The binder covered a mixed surface of arsenate reductase (glutaredoxin) from Elizabethkingia sp. JS20170427COW. This surface included arginine-rich loops, a helix bearing both charged and nonpolar side chains, and neighbouring strands that offered histidines and an isoleucine. The binder was a helical miniprotein of 82 residues.

Target sequence: MKAQLLHNTRCSKSRAAVEYLDSKKVDFEIIHLLKEPLTLEELRAVVEKLKIKPSELIRKTDALFKDNFAGQNLAEEDYLKIMQENPSLIQRPILVIEDQAEIGRPLENFDRIL

Starting binder sequence: GPDDEDNEAAVYAAEREAAKGSKEEQRMYKEYRKMIDDMLIMIYEMMHMLRKMMHEVEKGSFMWRMMKRELMMLDMMEKMLP

Backbone model:
């Protein structure tokens, strides 16, 4: 079983996720979203595993989103492309294990798939 | 409340300012930001490895205490980076 933690180095909450999983002795790999951006198909798979819509994964409160995309009539596929091109807009941290995923806000959500 | 320690807003603002500069300034900022992100990645990976190693030694032992000290130093370094 290979667990992957989708992580953003510019987010201190992602460090808390590493500490949380380490304390539970989970064997996992850290995936650094800004350095190794997901492909569109990889991002689609994450959204499907989370069982949400792309529009529910994107961070709409960030200035990047507000300045460039707010107020547009966007389809769900548009949100995927936006997040693929702008990984900082992806909610994090995310834990992915096989066919399941959880957003760690709060971190206890990870327990659902551990 | 929201995570106010999230650096994304500050990084985005800096990227917008750099984009107003010459091609040289834009390239220099990109290299600077990459260096910072790479250092943060290294710090996170080292902290992750240290925590795993600490689970394998007796809590409170000499080695555990040395690794704990290094972990605290890495934590401080992470917080000092932009």
């Amino acid at each position: 079983m290979k667990a992957q933690l989708l992580h953003n180095t510019r987010c201190s909450k992602s460090r808390a996720a590493v500490e949380y999983l380490d304390s539970k002795k989970v064997d996992f790999e850290i995936i650094h979203l800004l350095k190794e951006p997901l492909t569109l198909e990889e991002l689609r798979a994450v959204v499907e595993k989370l069982k949400i819509k792309p529009s529910e994964l994107i961070r709409k409160t960030d200035a990047l989103f507000k300045d460039n995309f707010a107020g547009q009539n966007l389809a769900e596929e548009d949100y995927l492309k936006i997040m693929q091109e702008n990984p900082s807009l992806i909610q994090r941290p995310i834990l992915v294990i096989e066919d399941q995923a959880e957003i760690g806000r709060p971190l206890e959500n990870f327990d659902r798939i551990l | 409340g929201p995570d106010d320690e999230d650096n994304e807003a500050a990084v985005y603002a800096a990227e917008r300012e750099a984009a107003k500069g010459s091609k040289e300034e834009q390239r220099m900022y990109k290299e600077y930001r990459k260096m910072i992100d790479d250092m943060l990645i290294m710090i996170y990976e080292m902290m992750h490895m240290l925590r795993k190693m600490m689970h394998e030694v007796e809590k409170g032992s000499f080695m555990w205490r040395m690794m704990k000290r290094e972990l605290m130093m890495l934590d401080m370094m992470e917080k000092m980076l932009p």

Every structure and every effect on binding described here was computed, not measured. Target residues are labelled as such, and all other residues and all edits belong to the binder.

## Variant 1

Combining p.Tyr12Gln and p.Tyr44Val gave a large predicted gain over the start. In helix 1, Tyr12 had lain against target Ala63, Leu64 and Asp67, whereas glutamine hydrogen-bonded to target Asp62. In helix 2, Tyr44 had touched target His7, Thr9 and Arg15, and valine kept only the arginine. A smaller side chain may have let the helix settle better, although neither edit was tested alone. Both were carried forward.

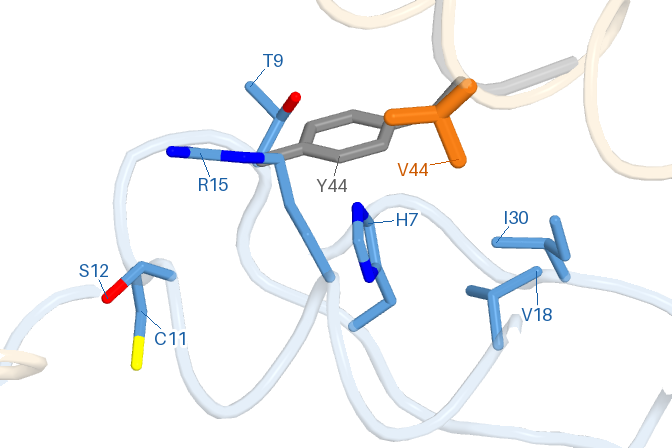
The p.Tyr44Val edit near target His7, Thr9 and Arg15, with the old side chain gray, the new one orange and target residues blue. Only one of the repeated predictions is pictured each time, with dashes for its possible hydrogen bonds; a bond that most other predictions lack is treated as absent in the text.

## Variant 2

With p.Asn7Asp, p.Val44Phe and p.His55Asn, the binder scored far below variant 1. Asp7 formed a salt bridge with target Arg15, Phe44 added target His7 and Val18, and Asn55 kept the histidine's contacts. However, Glu8 lost its salt bridge to target Arg59. Renewed bulk at position 44 may have disturbed the fit despite touching more of the target.

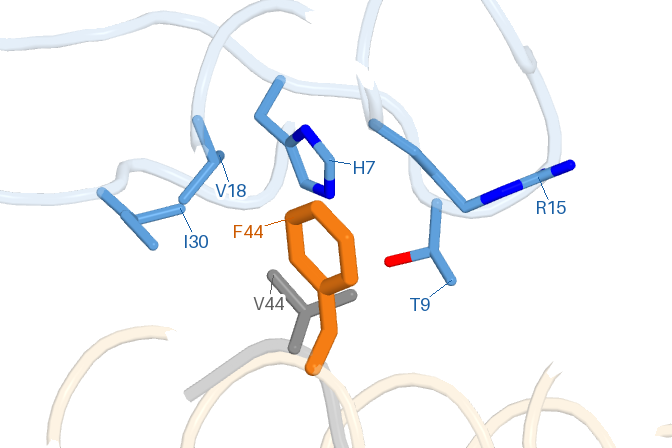
The p.Val44Phe edit beside target His7, Arg15 and Val18.

## Variant 3

The pair p.Gln12His and p.Arg51His brought a large predicted loss. His12 preserved the hydrogen bond to target Asp62. In helix 2, His51 replaced a salt bridge to target Asp22 with a hydrogen bond. Histidine is shorter than arginine and mostly neutral, so it probably suited this acidic patch less well.

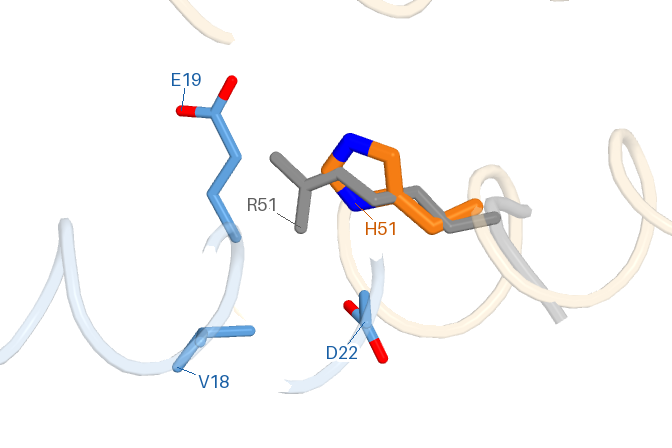
The p.Arg51His edit beside target Glu19 and Asp22.

## Variant 4

The variant carrying p.Glu8Asn and p.Val44Met scored far below the best design so far. Glu8, in helix 1, had hydrogen-bonded to target Asn8 and paired with target Arg59 and Arg92. The shorter, neutral asparagine only grazed target Arg10. Met44 reached target His7 and Val18, but this apparently could not make up for the lost polar network.

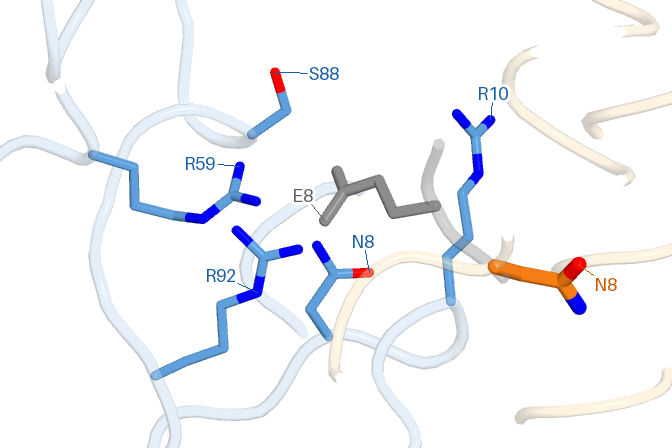
The p.Glu8Asn edit among target Asn8, Arg10, Arg59 and Arg92.

## Variant 5

Introducing p.Glu8Gly and p.Arg51Leu led to a predicted loss. Glycine gave up the Glu8 network, while leucine stayed against target Glu19 and Asp22 without a charge to offer them. Both edits removed salt bridges, which likely outweighed a new one between Asp75 and target Arg15.

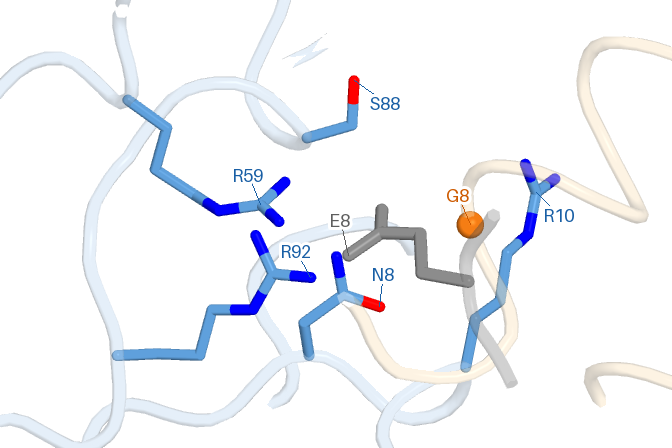
The p.Glu8Gly edit with target Arg10, Arg59 and Arg92.

## Variant 6

Together, p.Gln12Arg and p.His55Asn scored about level with variant 1 and were not kept. Arg12 gained a salt bridge to target Asp62 and a hydrogen bond to target Ser88, but sat near the like charge of target Arg59. Attraction and repulsion may have cancelled. Asn55 again made the same contacts as histidine.

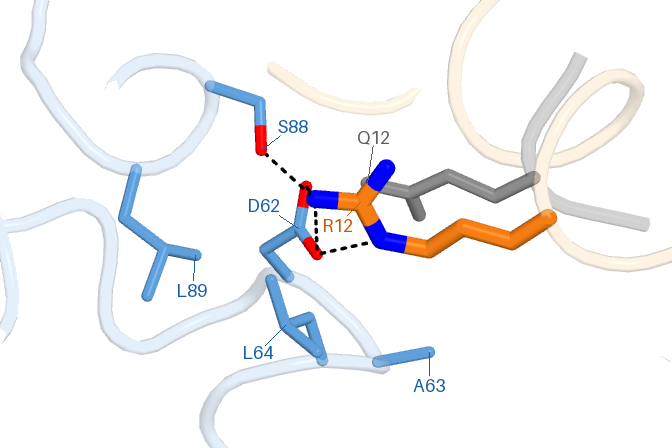
The p.Gln12Arg edit near target Asp62, Leu64 and Ser88.

## Variant 7

The edits p.Arg16Leu and p.Glu45Met put the binder below the best design so far. Leu16, in helix 1, lost the salt bridge to target Asp67. Met45, in helix 2, rested on target Ile30 and His32 but dropped the hydrogen bond to that histidine. Nonpolar contact seemed a poor exchange for these polar pairings.

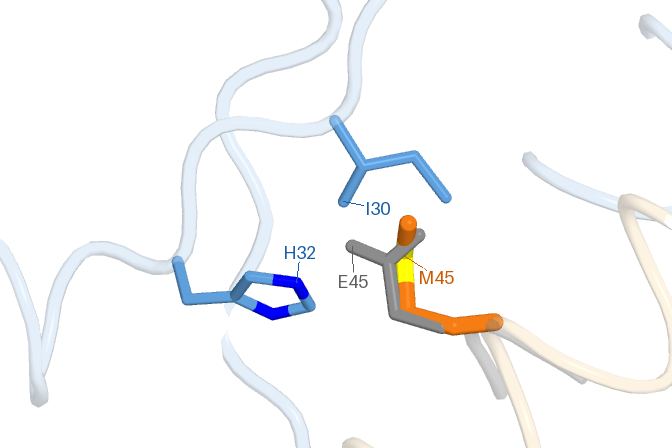
The p.Glu45Met edit beside target Ile30 and His32.

## Variant 8

Making p.Glu5Asp, p.Glu8Thr and p.His48Lys at once produced a large predicted loss. Positions 5 and 8 both lost their salt bridges to target Arg59, and Thr8 held only a hydrogen bond to target Arg92. In helix 2, Lys48 kept target Phe28 and Ile30 but let go of target Val18 and Asp22. With separate patches disturbed, no single edit could be blamed.

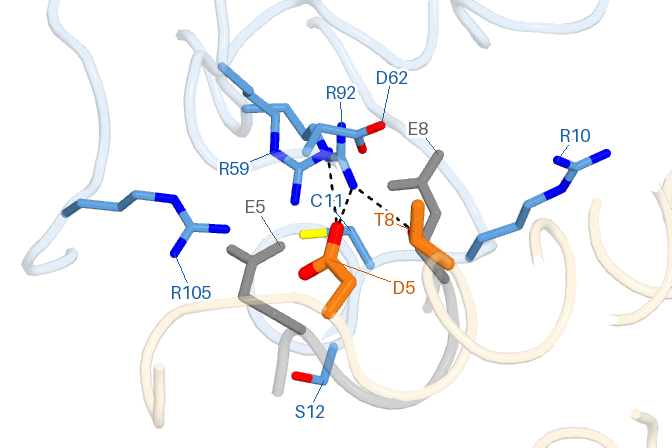
The p.Glu8Thr and p.Glu5Asp edits near target Arg59, Arg92 and Arg105.

## Variant 9

With p.Asn7Gln and p.His48Met, the design scored far below variant 1. Gln7 settled against target Arg10. Methionine, like lysine before it, retained target Phe28 and Ile30 while losing target Val18 and the hydrogen bond to target Asp22. Histidine's compact polar ring appeared to join these neighbours in a way that flexible chains did not.

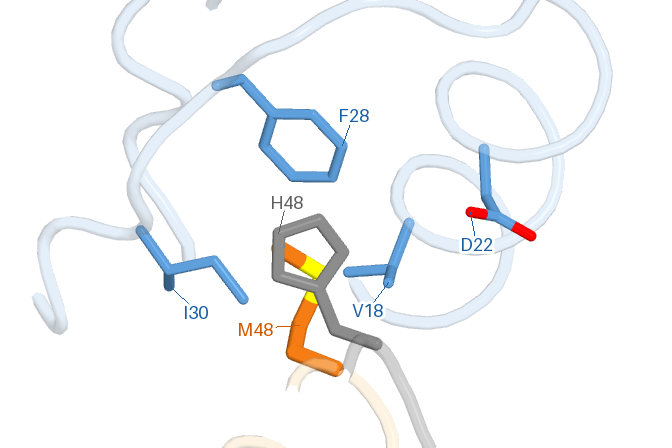
The p.His48Met edit among target Val18, Asp22, Phe28 and Ile30.

## Variant 10

Three helix 2 edits, p.Arg33Asp, p.Leu40Tyr and p.Glu45Ser, left the prediction essentially unchanged and were not carried forward. Asp33 turned a like-charge encounter with target Arg10 into a salt bridge, and Tyr40 reached beyond target Thr9 to target Arg10 and Arg15. Ser45 lost hold of target His32, possibly offsetting those additions.

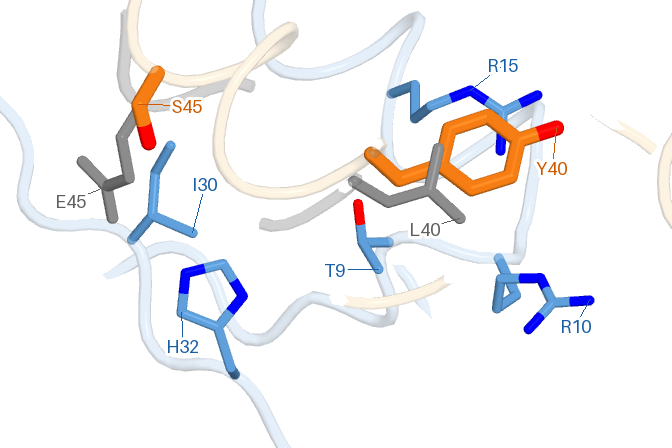
The p.Leu40Tyr and p.Glu45Ser edits with target Thr9, Arg10, Arg15 and His32.

## Variant 11

Pairing p.His48Lys with p.Arg51Lys caused a large predicted loss. Lys48 again lacked the contacts with target Val18 and Asp22. Lys51 kept the salt bridge to target Asp22 but no longer lay against target Glu19. This suggested that the patch needed a matching shape as well as positive charge.

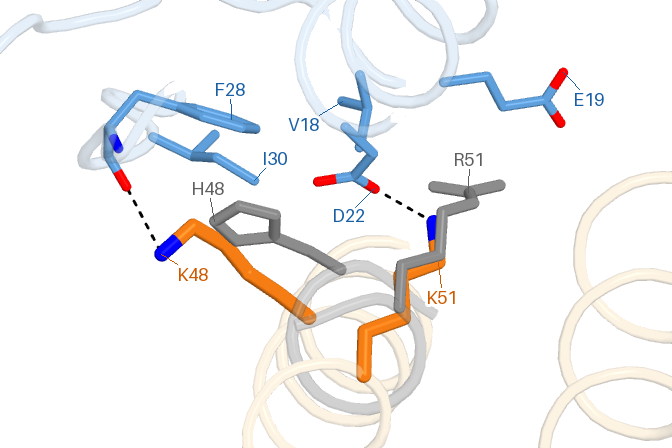
The p.His48Lys and p.Arg51Lys edits near target Val18, Glu19 and Asp22.

## Variant 12

The combination of p.Glu8Asp and p.Arg51Ile scored far below the best design so far. Aspartate, one carbon shorter than glutamate, still paired with target Arg59 and Arg92, but it missed target Asn8 and sat near the negative target Asp62. Ile51 touched target Asp22 without a salt bridge. Either change could have been costly.

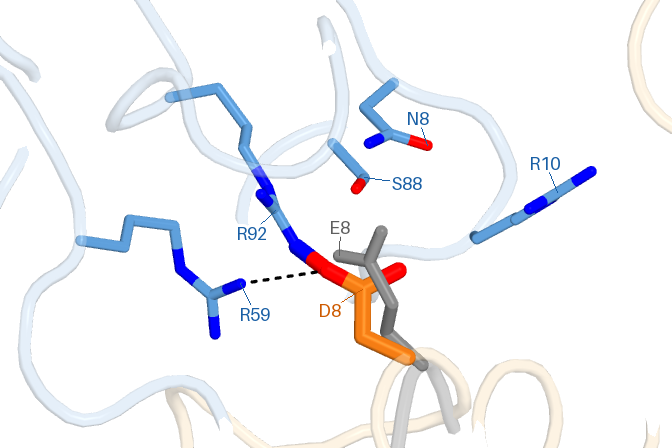
The p.Glu8Asp edit with target Asn8, Arg59 and Arg92.

## Variant 13

For p.Arg16Val, p.Val44Tyr and p.Arg51Tyr, the result was a large predicted loss. Removing the arginines broke the salt bridges to target Asp67 and Asp22. Tyr44 recovered its original contacts with target His7 and Thr9. The outcome fitted a preference for a small residue at position 44, though the lost charges could also have explained it.

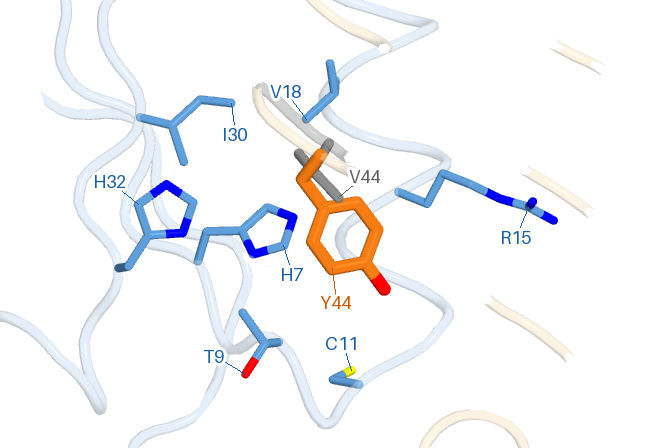
The p.Val44Tyr edit beside target His7, Thr9 and Arg15.

## Variant 14

A binder with p.Glu5Leu, p.Ile41Leu and p.Glu78Asp scored below variant 1. In the opening loop, Leu5 gave up salt bridges to target Arg59, Arg92 and Arg105. Leu41 still touched target Thr9, His32 and Lys35, and Asp78 in helix 3 still paired with target Arg15. The missing charge at position 5 was therefore the most visible explanation, although Leu40 and Val44 also lost contacts.

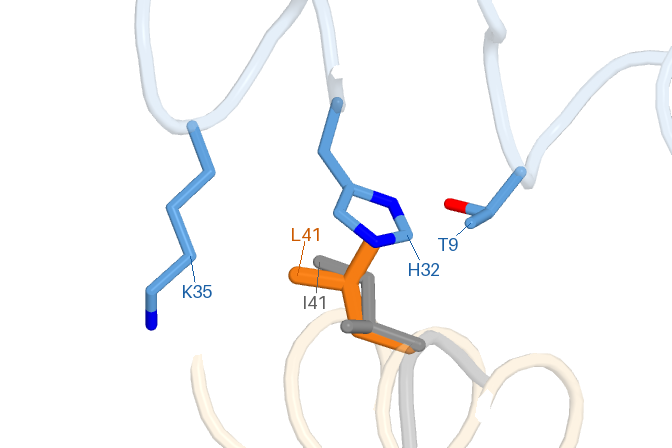
The p.Ile41Leu edit among target Thr9, His32 and Lys35.

## Variant 15

The edits p.Leu40Lys and p.His55Asn, both in helix 2, yielded a predicted gain. Lys40 lay against target Thr9 as leucine had, and Asn55 kept both the contact with target Lys25 and the hydrogen bond to the backbone of target Asp22. Elsewhere, Glu8 moved a salt bridge from target Arg59 to target Arg10. The contacts did not clearly explain the gain. This variant became the best design so far.

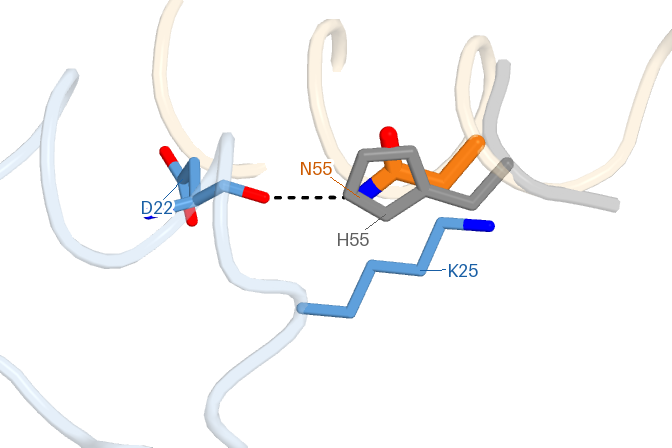
The p.His55Asn edit beside target Asp22 and Lys25.

## Variant 16

Adding p.Asp4Tyr, p.Asp6Ala and p.Asp38Leu gave a design that scored below variant 15. Position 4 shifted its backbone hydrogen bond from target Arg92 to target Ser12, and Ala6 made no lasting contact. Leu38, in helix 2, still touched target Lys35 but lost the salt bridge. Removing three acids probably made the binder a poorer match for these basic loops.

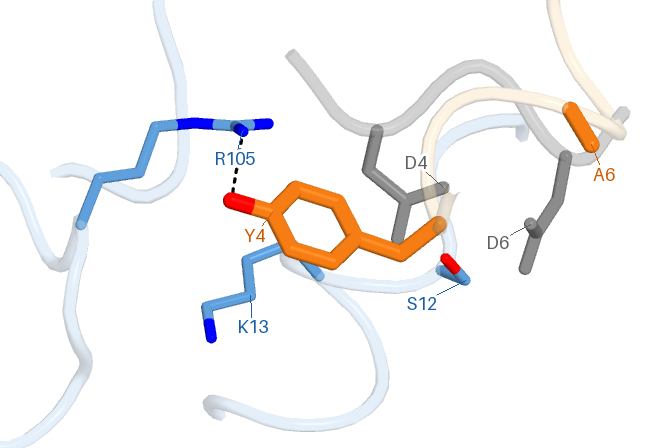
The p.Asp4Tyr and p.Asp6Ala edits near target Ser12, Lys13 and Arg105, with the old binder overlaid on the new pose.

## Variant 17

With p.Glu8Arg and p.Asn55Tyr came a large predicted loss. Arg8 made no stable contact where glutamate had engaged target Asn8, Arg10 and Arg92, as might be expected of a positive charge placed among arginines. Tyr55 lay across target Asp22, Ser23 and Lys25 but lacked asparagine's hydrogen bond to the target backbone.

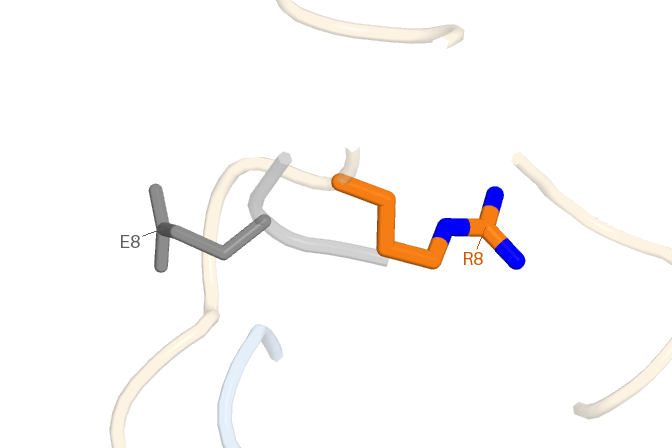
The p.Glu8Arg edit, with the old binder overlaid on the new pose and no target residue near enough to draw.

## Variant 18

The set p.Gln12Tyr, p.Met47Lys and p.Met67Leu scored above variant 15, and all three edits were kept. The restored Tyr12 left target Asp62 to cover target Ala63 and Leu64, hydrogen-bonding to target Asp67 and Asn68. Positions 47 and 67 had no persistent target contact before or after. Tyrosine's ring and hydroxyl offered the likeliest explanation, though indirect effects of the other edits remained possible. The result also hinted that Val44 had driven the gain in variant 1.

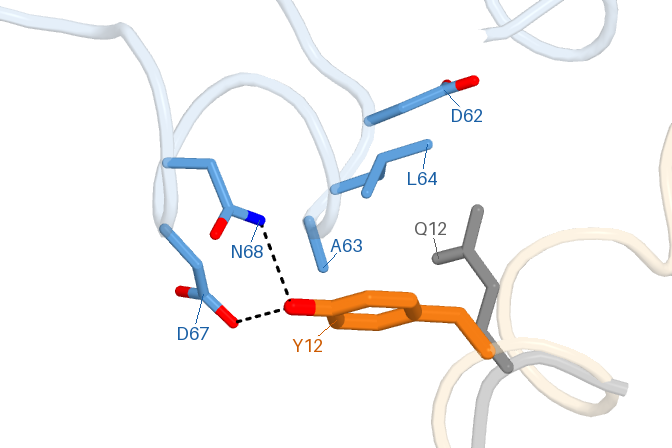
The p.Gln12Tyr edit with target Ala63, Leu64, Asp67 and Asn68.

## Variant 19

Applying p.Asp6Asn and p.Ile41Met resulted in a predicted loss against variant 18. Asp6 had only brushed target Arg10, Cys11 and Ser12, and asparagine held none of them. Met41 kept target His32 and Lys35 but lost target Thr9. Branched isoleucine may have filled this site better, or the charge at position 6 may have helped from a distance.

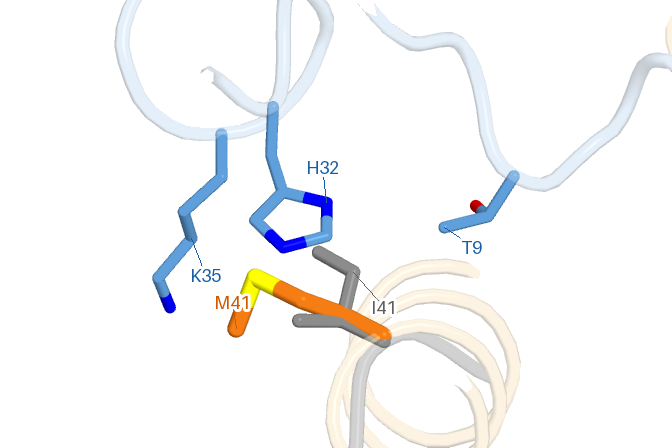
The p.Ile41Met edit among target Thr9, His32 and Lys35.

## The resulting design

Variant 18 was the best overall and scored far above the start. It differed from the starting binder by p.Leu40Lys, p.Tyr44Val, p.Met47Lys, p.His55Asn and p.Met67Leu.

Final binder sequence: GPDDEDNEAAVYAAEREAAKGSKEEQRMYKEYRKMIDDMKIMIVEMKHMLRKMMNEVEKGSFMWRMLKRELMMLDMMEKMLP

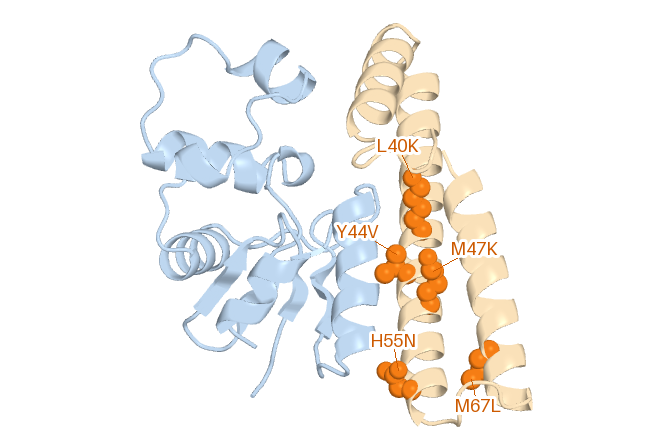
The whole final complex, with the target pale blue, the binder pale orange and side chains that differ from the start as orange spheres.

Because edits always came in groups, the preferences at individual positions were inferences. Facing the target's basic residues, the predictions favored acids. Glu8 stood out, engaging target Asn8, Arg10 and Arg92, and every variant that replaced it scored lower, even with aspartate. The best design also retained the acidic opening loop, while Asp37, Asp38 and Glu78 paired with target Arg10, Lys35 and Arg15, respectively.

Along helix 2, the predictions favored branched Ile41 against target Thr9, His32 and Lys35, small Val44 beside target His7 and Arg15, and hydrogen-bonding Glu45 at target His32. Around target Asp22, they favored the polar ring of His48 and the long, charged Arg51, with Asn55 bonding to the target backbone. On helix 1, tyrosine at position 12 appeared to suit the patch around target Leu64.

The changes to avoid, according to these predictions, were shortening, neutralizing or reversing the charge of Glu8, enlarging Val44, replacing His48 or Arg51, and trading salt bridges for nonpolar contact.